Interviewer: The target is a DUF3199 family protein from Eubacteriales, possibly a single domain: MADRPWVTPEEVKEYSEIPAVQQRSDARLTVDIARAEQYVITYTHNSFKEGDLPQAVKTAVLILAEAYGHNSAIAAREVKSETFDDYSYTAETSQISIEALDLAALLDDYVKAEPRNGVTLRMRKL

The starting binder is this nanobody: QVQLQESGGGLVQPGGSLRLSCAASGFTFRNYNFGWFRQAPGKEREFVAASILVGGYTNYADSVKGRFTISTDNAKNTVYLQMNSLNSGDTAVYYCAAANRYRLRLSNEEVYSYWGQGTQVTVSS

This is the structural model for those sequences.
């Protein structure tokens, strides 16, 4: 069973190239990680309680946690927009779209079938 | 200005090995994911391998799984493709490509913004 949190704040900071995320407190990153994990669980219908956490899922959580931390920092003005000047004024005002991350490439292989309605079972199992 | 420069192609006997390199310059290497594609004469360009920098996640075309390994060296801003157990079906021009770190569907050519010039790999029969 893979225990949550699936990643640490240190891992998120090591991955990230965004100064606001690199400087973000462990407490705030812990919330970002929890949001990322919940997104994955909801998307896949899978809590990953069986076996080791797949590398693709760990990668998705790291990417999501960075995006959530970045978006929260912009919204809360935690880091002035000038610290993102590598992206010009557009990067300063832009949130990372979670939908544009295209996480299906990492997560689709881990989506559990949805047997709860009975209807969905008729298509998979024969 | 962003540039990708492939090297390491050449002529090799069946069963042999080559290592391709792709030197990246003009951008922050860690802001990108990288892929290798190849195009044989008269065929469509096809996906070979990709690496998502985070966590070292890699993906391979079925035809190369177990024989090819993609890797990166962040200190050298270089992407590698180690090719083992080569056969005539591997003869092609190999292209390195870079996509923004938030593009994850890396088997799809359309996600890549930058492409190298290609390096020829020829496996003689």

How does it sit?

Designer: Its CDR1 meets target Glu17, while CDR2 and CDR3 cover a largely hydrophobic patch including target Tyr15, Leu62, Ile63 and Leu106. Binder Arg101 and Arg105 form salt bridges with target Glu66 and Asp102, respectively. Numbering is sequential along each chain, with no antibody scheme. All structures and binding effects here are computed rather than measured.

Interviewer: What does V54I do in CDR2?

Designer: It is predicted to be neutral and is not kept. Isoleucine still touches target Tyr15 but loses valine's contacts with Leu62 and Ile63 and its backbone hydrogen bond to Thr59. The contacts don't explain why this costs nothing.

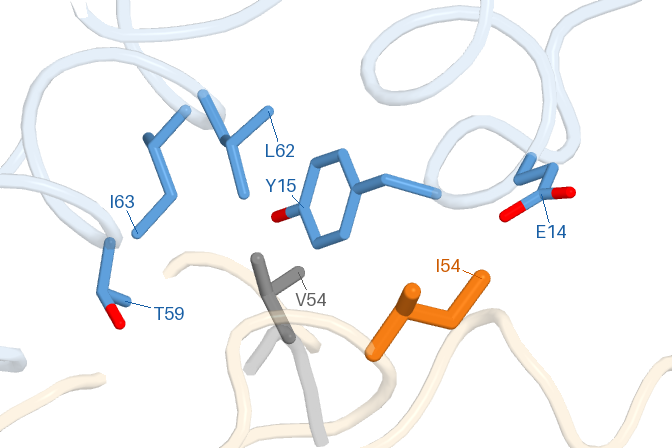
V54I near target Tyr15, Leu62 and Ile63, with the old side chain gray, the new orange and target residues blue. Each close-up shows one of several predicted models, with close polar atoms joined by dashes; the text counts only contacts that most of the models share.

Interviewer: And G56Y+L104F, in CDR2 and CDR3?

Designer: That variant ranks far higher and becomes the working design. Gly56 has no steady contact, whereas Tyr56 lies against target Tyr15, Gln55, Lys58, Thr59 and Leu62, with a backbone hydrogen bond to Gln55. Phe104 retains target Ile63 and Leu106, trading Leu101 and Leu103 for Asp102. The pose shifts, bringing binder Leu53 onto target Leu62 and Ile63. The rings probably bury more surface, though this pair cannot apportion the credit.

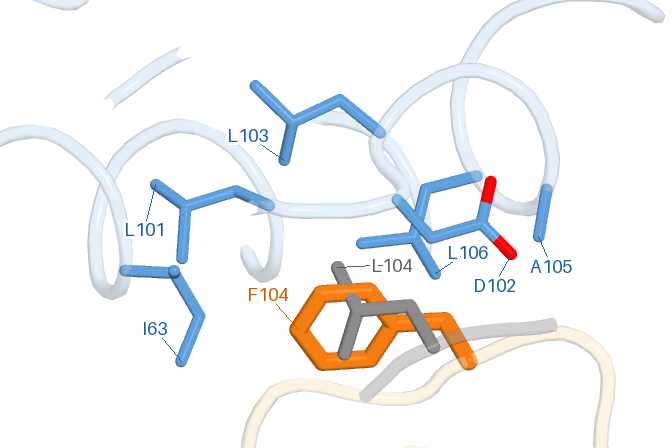
L104F near target Ile63, Asp102 and Leu106.

Interviewer: What about R103Q in CDR3?

Designer: Predicted affinity rises, so the mutation is carried forward. Neither side chain steadily touches the target, and binder Tyr57 loses target Thr59, so the contacts leave the gain unexplained.

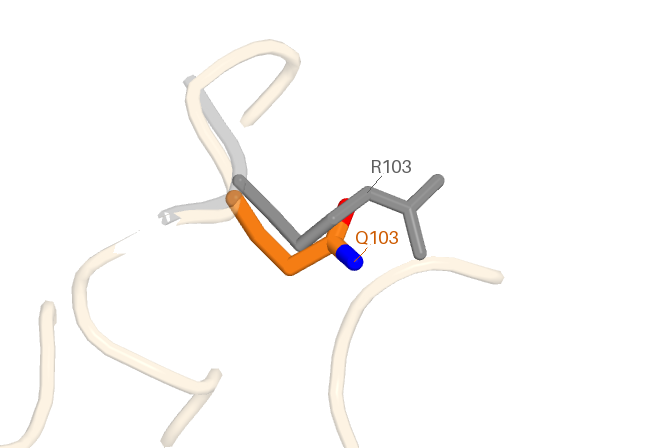
R103Q, with no target residue close enough to draw.

Interviewer: How does R30N fare in CDR1?

Designer: It ranks about level, and Arg30 stays. Both residues rest against target Glu17. Asparagine hydrogen-bonds to that glutamate instead of the target's Glu14 backbone, plausibly an even exchange.

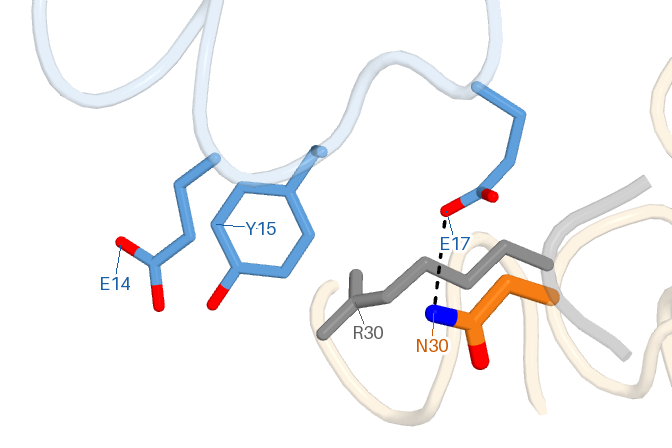
R30N near target Glu14, Tyr15 and Glu17.

Interviewer: And E109P, further along CDR3?

Designer: Predicted affinity hardly moves, so Glu109 remains. Neither residue holds a target contact, which may explain the tolerance.

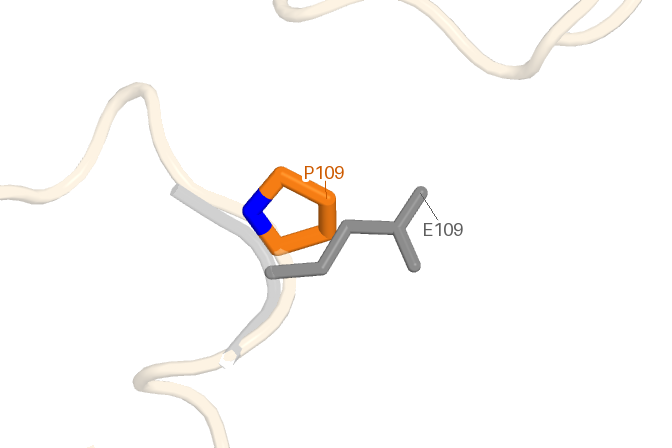
E109P, with no target residue near enough to show.

Interviewer: What happens with Y56K?

Designer: It ranks far lower and is dropped. The binder can no longer be placed reliably. A flexible, charged lysine probably cannot replace the ring's broad contact, and target Lys58 may repel it.

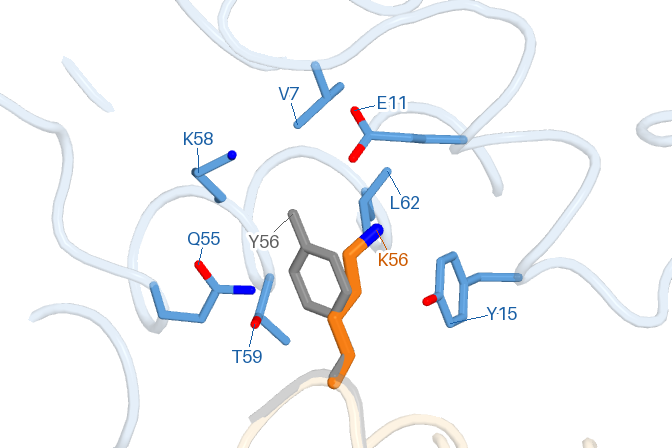
Y56K laid onto the earlier pose, near target Tyr15, Lys58 and Leu62.

Interviewer: What of F104W+R105K?

Designer: The pair is predicted to be strongly deleterious. In the working design, Phe104 sits against target Ile63 and Leu106 while Arg105 pairs with target Asp102; the variant has no dependable pose. Tryptophan may be too bulky, but either mutation could be responsible.

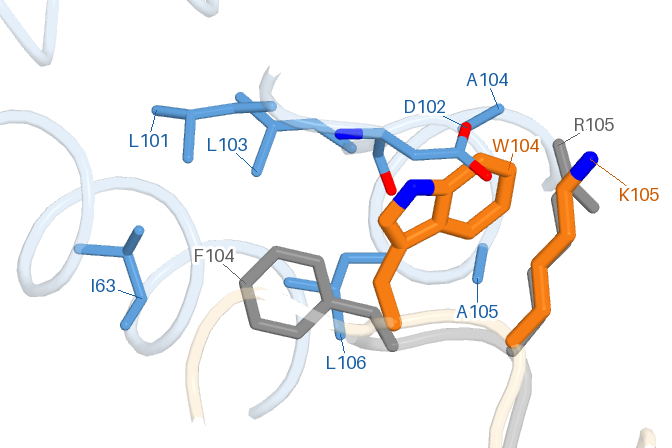
F104W+R105K laid onto the earlier pose, near target Ile63, Asp102 and Leu106.

Interviewer: And Y57R in CDR2?

Designer: Predicted affinity falls sharply. Tyr57 covers target Gln55, Ala56 and Leu106, and with arginine the pose becomes uncertain. That mostly nonpolar spot seems poorly suited to a charge.

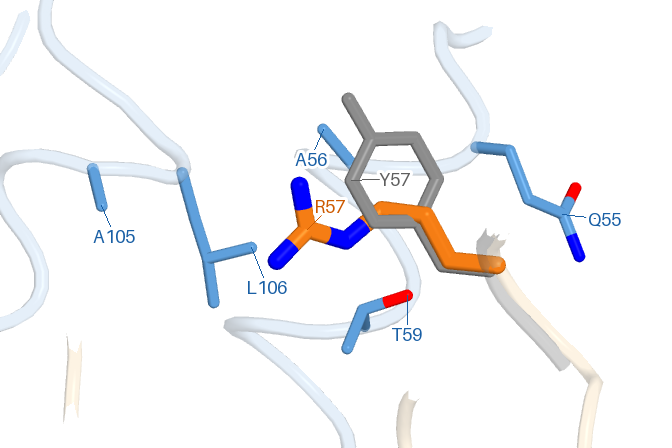
Y57R laid onto the earlier pose, near target Gln55, Ala56 and Leu106.

Interviewer: How about Y102Q+F104Y in CDR3?

Designer: This ranks far lower. Tyr102's contacts with target Ile63 and Leu101 disappear, as does its hydrogen bond to Glu66. The binder adopts a different pose, with Gln102 grazing target Asp26 and Tyr104 against target Pro5, Thr8, Pro9 and Thr30. Making both positions more polar may spoil their fit to the hydrophobic patch.

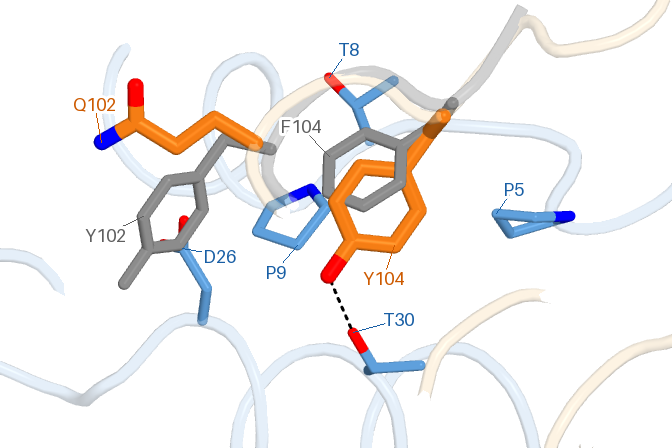
Y102Q+F104Y, with the old binder laid onto the new pose, near target Pro5, Asp26 and Thr30.

Interviewer: What does Y56T+Y57F give?

Designer: A steep fall in predicted affinity. The two tyrosines cover the target helix from Gln55 to Leu62, and their replacements yield no trustworthy pose. One position loses a ring and the other a hydroxyl, and their effects cannot be separated here.

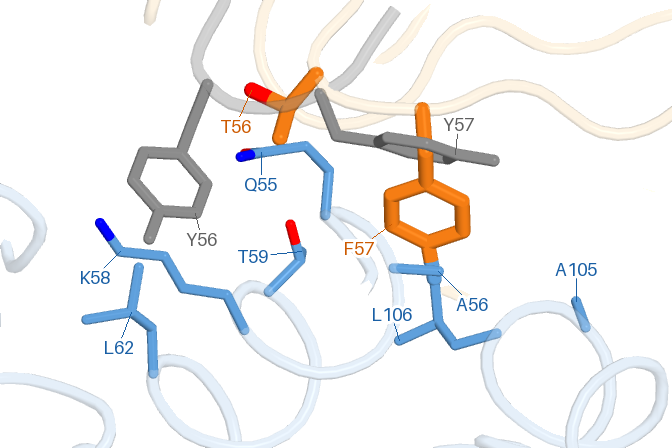
Y56T+Y57F near target Gln55, Thr59 and Leu106.

Interviewer: And F104Y alone?

Designer: It ranks lower, so Phe104 stays. Tyrosine keeps target Ile63 and gains Leu103, but loses Asp102 and Leu106. Binder Tyr102 also loses target Ile63 and its hydrogen bond to Glu66. The added hydroxyl apparently suits this nonpolar site poorly and disturbs the nearby ring.

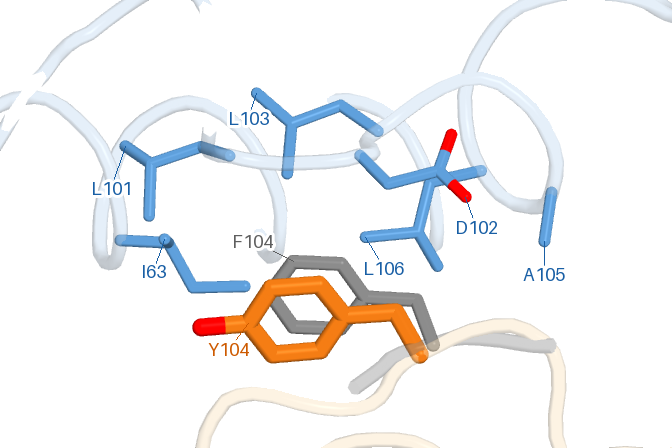
F104Y near target Ile63, Leu103 and Leu106.

Interviewer: Back in CDR1, what about N31K?

Designer: It is predicted to be beneficial and joins the working design. Asn31 only brushes target Glu17, whereas lysine lies against it, and binder Tyr57 regains target Thr59. Longer reach and a positive charge plausibly suit the glutamate, although no salt bridge is modelled.

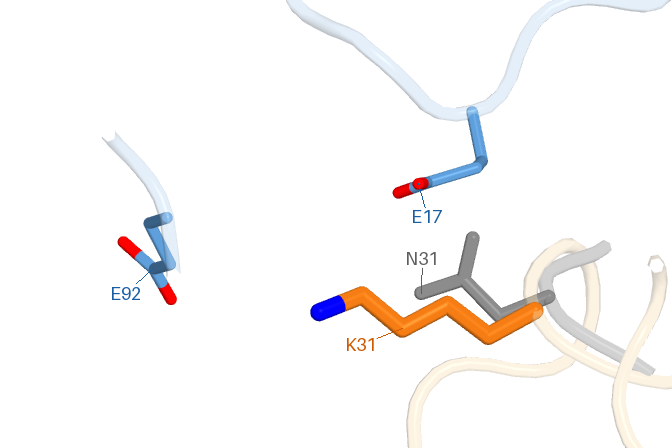
N31K near target Glu17 and Glu92.

Interviewer: What does R101Q do in CDR3?

Designer: Predicted affinity falls a long way. Arg101 forms a salt bridge with target Glu66, hydrogen-bonds to the Tyr15 backbone and touches Glu17. Shorter, uncharged glutamine presumably cannot maintain that network, and no reliable pose emerges.

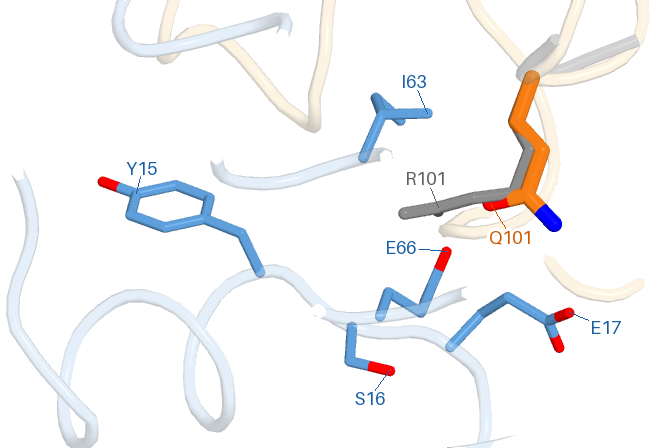
R101Q laid onto the earlier pose, near target Tyr15, Glu17 and Glu66.

Interviewer: And Y56Q+R105K?

Designer: That variant ranks far lower, with its placement unresolved. Glutamine removes the ring beside target Tyr15 and Leu62, while lysine keeps the charge facing target Asp102 but changes its geometry. R105K is not isolated, so its share is unknown.

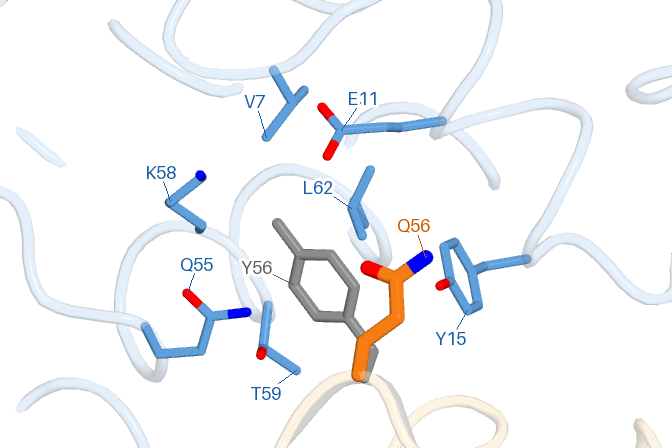
Y56Q laid onto the earlier pose, near target Tyr15, Lys58 and Leu62.

Interviewer: How does K31P compare?

Designer: It is predicted to be deleterious, and Lys31 stays. Proline scarcely reaches target Glu17, and binder Arg30 slips off that residue too, despite gaining a hydrogen bond to the target's Ser16 backbone. Lost charge or a constrained loop could be the cause.

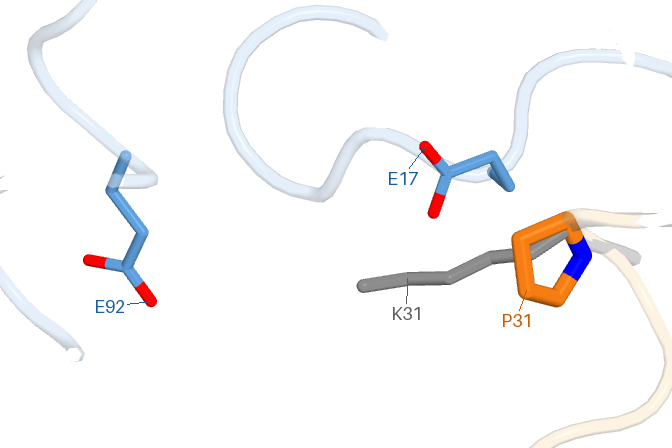
K31P near target Glu17 and Glu92.

Interviewer: What about the reversion Y56G?

Designer: It ranks lower, which supports a contribution from Tyr56 itself. Glycine merely skims target Gln55 and Thr59. Binder Leu53 loses target Thr59 and Leu62, while binder Val54 picks them up. That rearrangement may be why glycine costs less than lysine here.

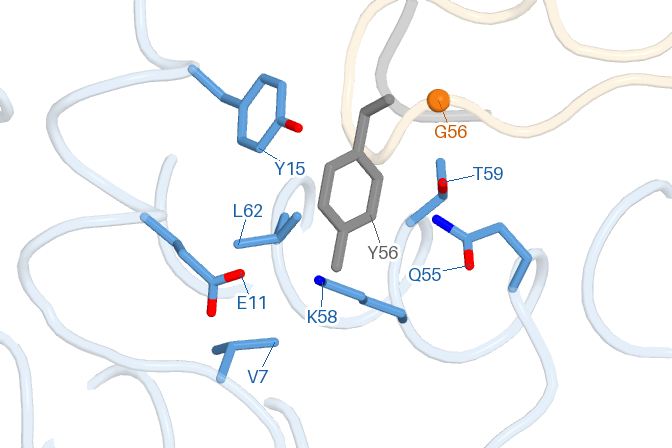
Y56G near target Tyr15, Gln55 and Thr59.

Interviewer: And R105Y?

Designer: The ranking is essentially unchanged, so Arg105 is retained. The salt bridge to target Asp102 goes, but tyrosine lies against target Ala104 and Ala105, and binder Phe104 gains target Leu103. Nonpolar contact seems to compensate.

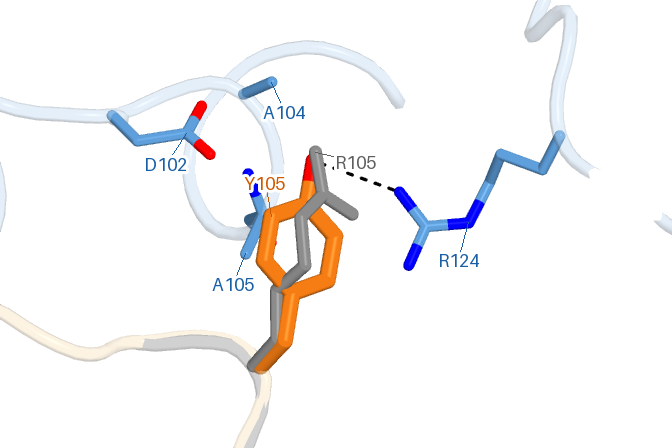
R105Y near target Asp102, Ala104 and Ala105.

Interviewer: What happens with Y57F+F104P?

Designer: It is predicted to be severely deleterious and is not kept. Tyr57 and Phe104 both touch target Leu106, and the variant finds no convincing pose. Proline removes an aromatic ring and may distort CDR3, though the missing hydroxyl at position 57 could also matter.

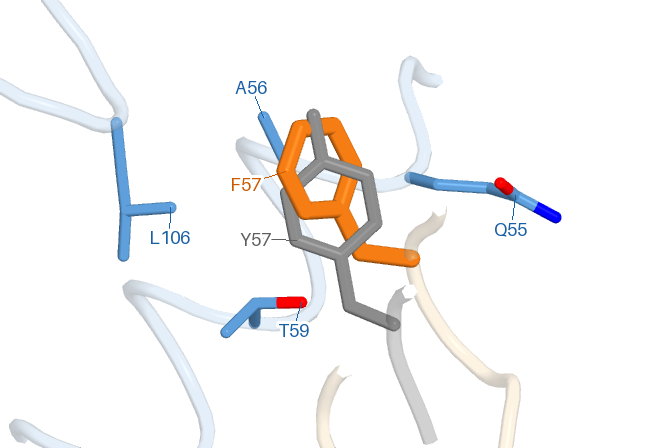
Y57F near target Gln55, Ala56, Thr59 and Leu106.

Interviewer: Which design comes out best overall?

Designer: The one carrying N31K+G56Y+R103Q+L104F. It ranks far higher than the start, and its interface is predicted with confidence.

Its sequence is: QVQLQESGGGLVQPGGSLRLSCAASGFTFRKYNFGWFRQAPGKEREFVAASILVGYYTNYADSVKGRFTISTDNAKNTVYLQMNSLNSGDTAVYYCAAANRYQFRLSNEEVYSYWGQGTQVTVSS

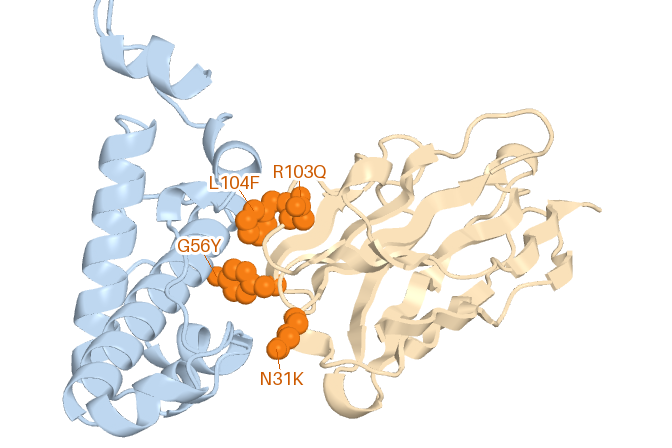
The whole final complex, with the target pale blue, the binder pale orange and side chains that differ from the start as orange spheres.

Interviewer: So what does this target want from a binder?

Designer: The predictions favor aromatic rings over its hydrophobic patch. Binder Tyr56 covers target Tyr15 and the helix around Thr59, Tyr57 and Phe104 meet target Leu106, and Tyr102 touches target Ile63 while bonding to Glu66. Binder Leu53 adds nonpolar contact. They also favor positive side chains by the acidic residues, namely Arg101 at target Glu66 and Lys31 at target Glu17. Glutamine is preferred to arginine at binder position 103 for no visible reason, while positions 30, 54, 105 and 109 each tolerate a substitution.

The predictions argue against positive charge at binder positions 56 and 57, removing the ring at 56, adding a hydroxyl at 104, glutamine at 101 and proline at 31. Tryptophan or proline at 104, glutamine at 102, phenylalanine at 57 and lysine at 105 are suspect too, but only on the evidence of paired mutations.